# Mutations at the interface between a nanobody and a Nudix hydrolase domain

## The starting complex

The starting design was a 121-residue nanobody (VHH) directed at a Nudix hydrolase domain-containing protein from Phycisphaerales. Residues are numbered sequentially along each chain, without an antibody numbering scheme.

Target: MPKAAPKDIEFIARGLATNRSRLLVCRNRKHGYCYLPGGHIDPGERAAEALAREFLEETGLTIAVGPFLLASENIFAQRNKPKHEFTALFHVEHADGPWPDPVPSLEDKLAFEWIELAALPESGLLPPTTLAWLMAGGPDQPTNSHEATWISDRQND

Starting nanobody: EVQLVESGGGLVQAGGSLRLSCAASGRGLSFYYIGWFRQAPGKERTFVARIGMILGVTYYADSVKGRFTISRDNAKNTVYLQMNSLKPEDTAIYYCAATRRRTGLDDFDYWGQGTQVTVSS

The predicted pose of the binder on its target:
């Protein structure tokens, strides 16, 4: 039986935040997986606005949204539900001074954690293509062009 | 809108060490890539080292790998270049540079005035 196609393409904004050689991740308390903080972009909303709104809703913190870093596309299954996600990734900073440690969570199902960059290979950060990109130097990689970084992945290709 | 001030240059004997500092000021400094370049007399300015603003990933010219270390203190908006095992061929004016763009190693927008490093034999 072929798997059902995703019903929607989801558009997501996520933030890359670092502090003292650590990376900010969001961890789902129930299932234990981690990913970069952010959430869905609402219709009519700019991606940077969505990122700031999601950060405020989830942590109570105000961020400064910095440069665009990566566009990624991921087609995968999550607990047998087909998914198709487009993500815009931005660098972010805390707007109101140093980052708190820990970053508070205003949502019971989520935790925000600082993981050591040296532990990134063992982190299980999702999606795997974002993790691989970060391990290769991510936004810190030099480039010979002004082209934006684009990653497109479909599970089982 | 970014200002860069180098310090720490001087005269040192071959095999010695020196630490350069680049103090950055201006708005939005945390979004900048910062690096070091050098220019020997009569030569073009060349890349030495850079540090990424986000992950702290470092890149070095082959000629300095293993001898120079770049580091960043974001709380002080300062980038350091620790130079060990110095050689006479390291003699140059060392420039700090900054850019907001994700570009190649040598395409930077803002430049300091430079600090002289002289390595005697």

All structures and binding effects described here were computed rather than measured, and may be mistaken.

The nanobody lay across a patch of target strands and a neighbouring loop. In CDR1, Ser30 and Phe31 rested on the strands around target Glu93, while Tyr33 hydrogen-bonded to the backbone of target Pro139. CDR2 bridged the strands and the loop, gathering hydrogen bonds around target Asp140, and CDR3 paired backbone to backbone with target Thr143. Each variant was compared with the baseline, the best design up to that point.

## The binding loops around target Asp140 and Thr143

The I54K variant was predicted to bind the target less well and was dropped. Binder Ile54 had packed against target Leu16, Leu69, His91 and Pro139, with a backbone hydrogen bond to Thr18. The variant could not be placed reliably, but a charged lysine was plausibly a poor match for this largely nonpolar patch.

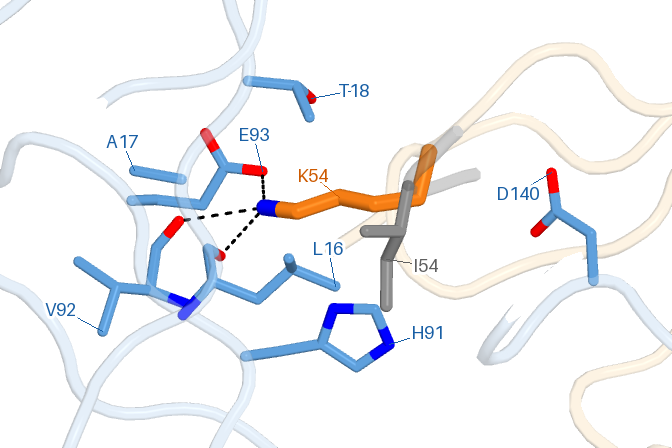
I54K near target Leu16, Thr18 and His91, with the old side chain in gray, the new one in orange and target residues in blue. Here and below, any dashes link polar atoms that lie close in one sampled model; the text follows the consensus of the predictions, so the two can differ.

Y33L+V57I weakened predicted binding and left the pose uncertain. Leucine lacks the hydroxyl with which binder Tyr33 could bond to the target Pro139 backbone, and isoleucine added bulk where binder Val57 had packed and hydrogen-bonded against target Asp140. Either mutation could have been responsible.

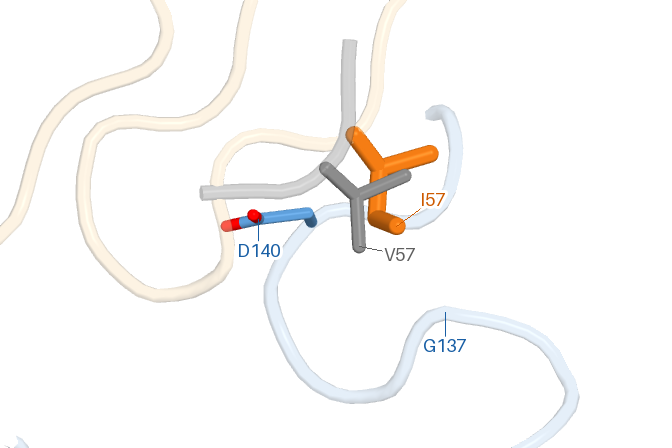
V57I beside target Gly137 and Asp140.

Per the model, T103S probably left recognition of the target intact. Serine kept this CDR3 position's backbone pairing with target Thr143 and packed against Thr143 and Ser145, while binder Tyr33 gained contact with Asp140. The threonine methyl group thus seemed dispensable, but the baseline was retained.

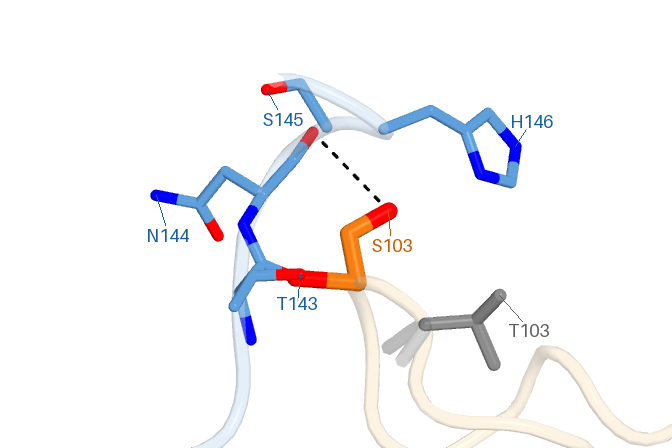
T103S alongside target Thr143, Ser145 and His146.

The G56K variant brought neither gain nor loss in predicted binding and was not adopted. Like glycine, lysine bonded to target Asp140 through its backbone, and it formed no salt bridge. Binder Phe31, Tyr33 and Met53 picked up contacts while Leu55 lost its packing on target Pro139 and Asp140, changes that may have cancelled out.

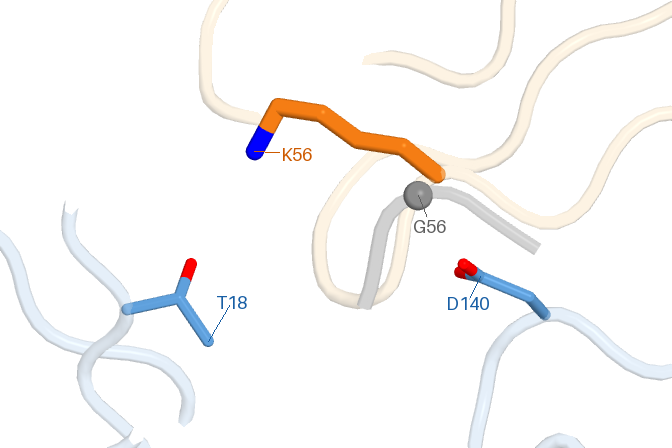
G56K with target Thr18 and Asp140.

R101Y reduced the computed binding. Arg101 in CDR3 had only grazed target His146, and the tyrosine variant had no dependable pose. So marginal a contact did not explain the loss, although the arginine's charge or its effect on loop shape may have mattered.

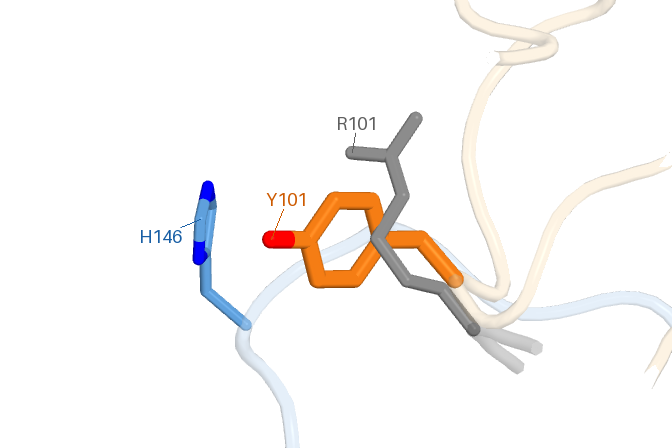
R101Y next to target His146.

According to the model, M53Y probably enhanced recognition of the target greatly, and it became the baseline. Met53 in CDR2 had lain at the fringe of target His91 and Asp140, whereas tyrosine made a backbone hydrogen bond to Asp140. Packing on Asp140 also passed from binder Leu55 to Tyr33. Because the new bond came from the main chain, the ring may have helped indirectly, by steadying CDR2.

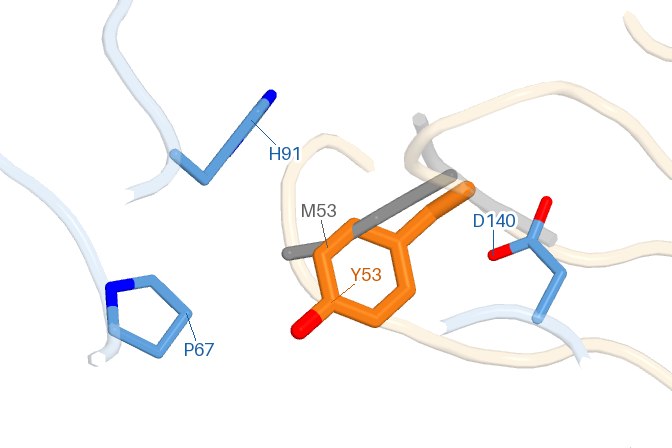
M53Y among target Pro67, His91 and Asp140.

## CDR3 and the CDR2 tip

The R101D+T103D variant, built on M53Y, was predicted to bind far worse and was discarded. It placed acidic side chains where binder Arg101 had brushed target His146 and Thr103 had paired with target Thr143. No reliable pose emerged. Added negative charge near a loop carrying Asp140 may have been unfavourable, but the mutations' effects could not be separated.

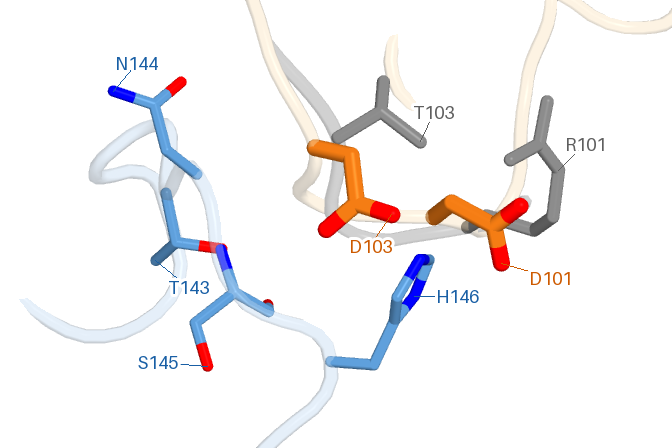
R101D+T103D near target Thr143, Ser145 and His146.

L55Y+T103H sharply weakened predicted binding. Binder Leu55 had nestled against target Leu134, Gly137 and Pro139, with its backbone bonded to Asp140, and Thr103 had run alongside target Thr143. Rings at either site might have crowded these close approaches, though the model settled on no pose that could show this.

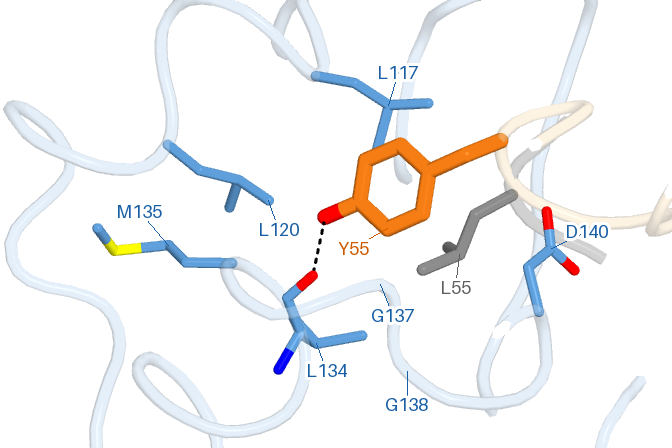
L55Y amid target Leu117, Leu134, Gly137 and Asp140.

In the model, L55K probably impaired recognition of the target severely. The variant could not be positioned with confidence. With only one residue changed, the result suggested that the nonpolar niche at target Leu134, Gly137 and Pro139 suited leucine much better than a charged amine, which is costly to remove from water.

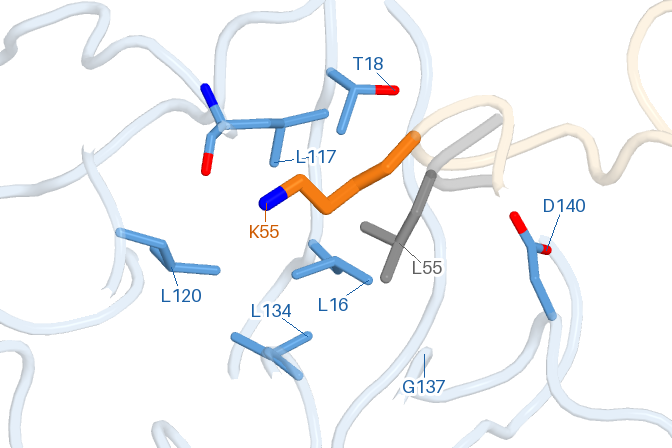
L55K, overlaid on the baseline pose, near target Leu117, Leu134 and Asp140.

The T103E variant was rejected, with far poorer predicted binding. Glutamate hydrogen-bonded to and packed against target His146, but gave up the threonine's backbone pairing with target Thr143. Binder Arg102 paired there instead, and Tyr33 gained packing on Pro139. The long acidic side chain may have pulled CDR3 out of register, at a cost the new contacts did not repay.

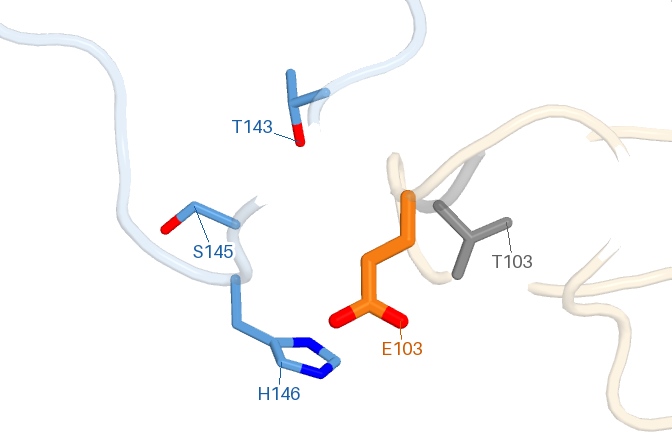
T103E with target Thr143, Ser145 and His146.

## CDR1 and the contacts along the target loop

L29F left predicted binding essentially unchanged and was not carried forward. Neither leucine nor phenylalanine at this CDR1 position touched the target consistently, which probably explained the indifference. A hydrogen bond between binder Arg102 and target Thr149 reappeared without evident benefit.

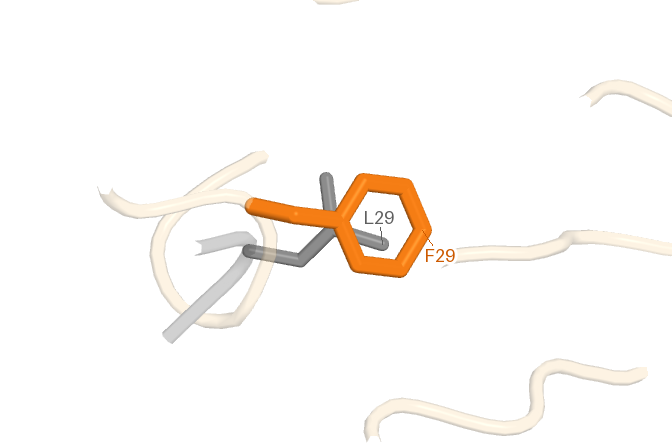
L29F, with no target residue close enough to be drawn.

Per the model, L55R+V57P probably did great harm to recognition of the target, and the pose was left unresolved. Arginine brought charge into the nonpolar niche of binder Leu55. Binder Val57 had packed on target Gly137 and Asp140 and bonded to Asp140 through its backbone, where proline has no amide hydrogen to donate. Both were plausible causes.

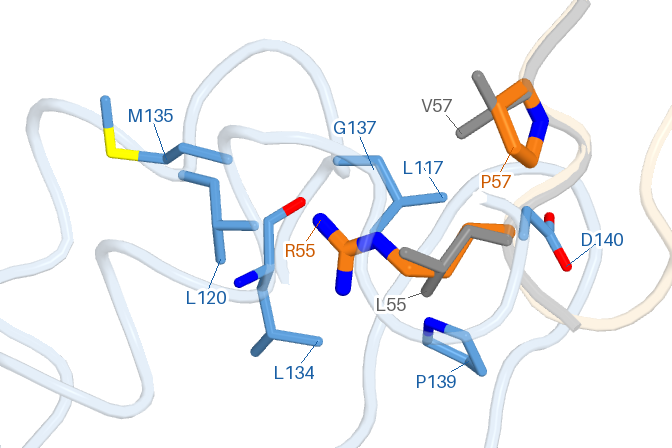
L55R+V57P, superimposed on the baseline pose, near target Leu134, Gly137, Pro139 and Asp140.

The Y33W+R102W variant was expected to bind much worse and was set aside. Binder Tyr33 and Arg102 had both hydrogen-bonded to the target Pro139 backbone, with the tyrosine packed on Asp140 and the arginine on Pro139. Bulky indoles may have been unable to reproduce that geometry, but no trustworthy pose was obtained and neither could be singled out.

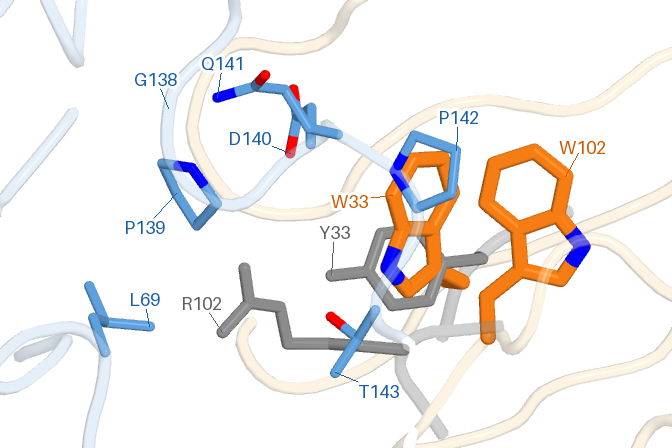
Y33W+R102W around target Pro139, Asp140 and Pro142.

G52S greatly weakened predicted binding. Binder Gly52 had made only glancing contact with target Asp140, and the serine variant lacked a credible pose, so contacts offered little explanation. CDR2 may have needed the free space or backbone flexibility that glycine provides.

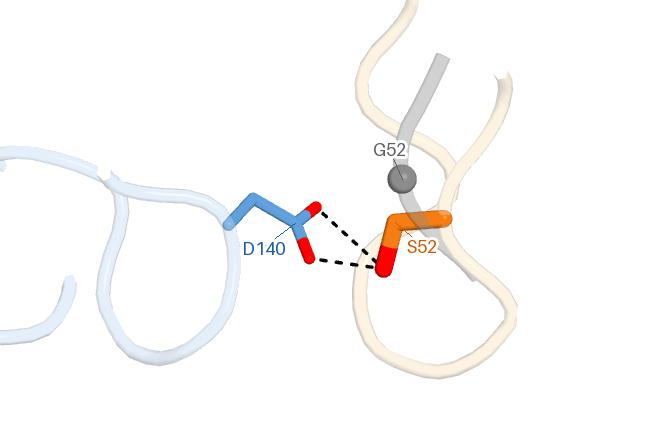
G52S close to target Asp140.

## CDR2 between the target's strands and helices

By the model's estimate, I54Y+T103G probably improved recognition of the target greatly, and both mutations joined M53Y in the baseline. Binder Tyr54 kept the isoleucine's backbone bonds to target Thr18 and Asp140 and its packing on Leu69, His91 and Pro139, but lost Leu16. Gly103 preserved the pairing with target Thr143. Binder Tyr53 gained a hydrogen bond to target Glu93, and Leu55 reached target Leu117. A broad ring on the strands or a more pliable CDR3 could have improved the fit, but neither mutation was tested alone.

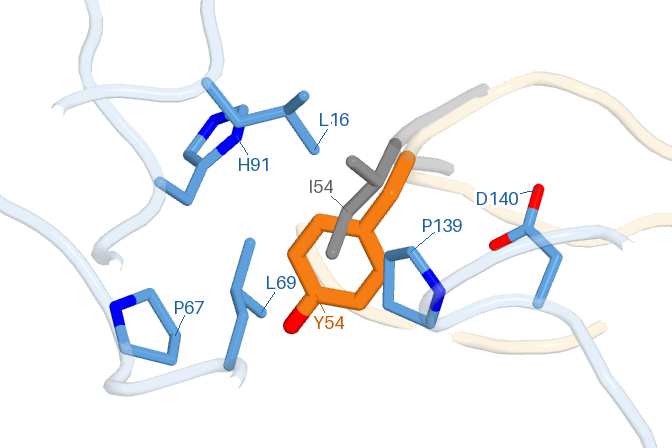
I54Y against target Leu16, Leu69, His91 and Pro139.

The L55K variant of this baseline was predicted to bind far worse and was dropped. Lysine kept the backbone bond to target Asp140 but lost the leucine's packing on Leu117, Gly137 and Pro139. Binder Tyr53 lost its bond to target Glu93, and Phe31 and Tyr33 exchanged packing partners. As with the earlier L55K variant, the niche appeared to need a nonpolar side chain.

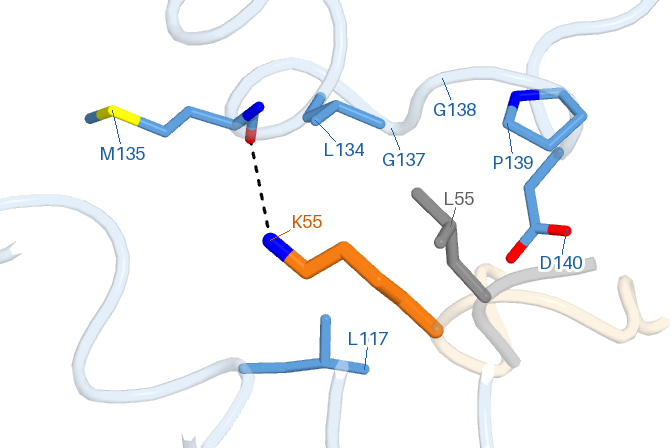
L55K near target Leu117, Gly137, Pro139 and Asp140.

## The resulting interface

The best design overall was M53Y+I54Y+T103G. It was predicted to bind far better than the starting nanobody, with moderate confidence in its modelled interface.

Final nanobody: EVQLVESGGGLVQAGGSLRLSCAASGRGLSFYYIGWFRQAPGKERTFVARIGYYLGVTYYADSVKGRFTISRDNAKNTVYLQMNSLKPEDTAIYYCAATRRRGGLDDFDYWGQGTQVTVSS

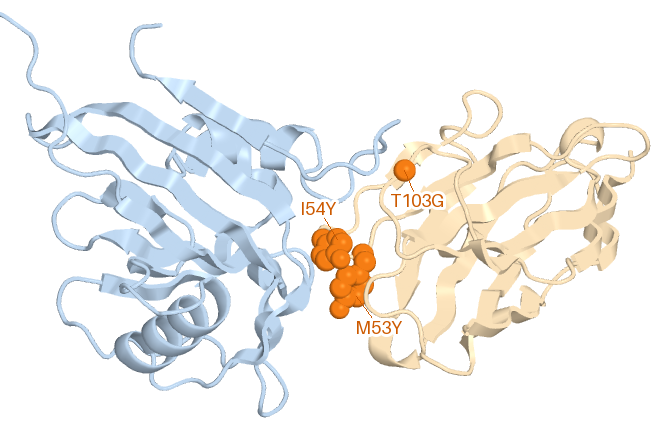
The final complex, with the target in pale blue, the nanobody in pale orange and side chains that differ from the start as orange spheres.

The predictions favoured a CDR2 wrapped around target Asp140, held by backbone hydrogen bonds from binder residues 53 to 57 and by a bond from Arg50. They favoured tyrosine at 53, beside target His91 and Glu93, and leucine at 55, against target Leu117, Gly137 and Pro139. Position 54 appeared to want a sizeable uncharged side chain over target Leu69, His91 and Pro139, although tyrosine there was supported only together with T103G.

In CDR3, the predictions favoured a small residue at 103 that preserved, along with Gly104, the backbone pairing with target Thr143. Binder Phe31 and Tyr33 covered the strands and the loop, Tyr59 and Leu105 packed on target Pro142, and Arg101 and Arg102 bonded to His146, with Arg102 also reaching the backbone of Phe68 and Leu69.

The predictions disfavoured lysine at 54 or 55, glutamate at 103, tyrosine at 101 and even a serine in place of Gly52. Replacements of Tyr33, Val57 and Arg102 fared poorly but were tried only in pairs, so the case for keeping each was less certain.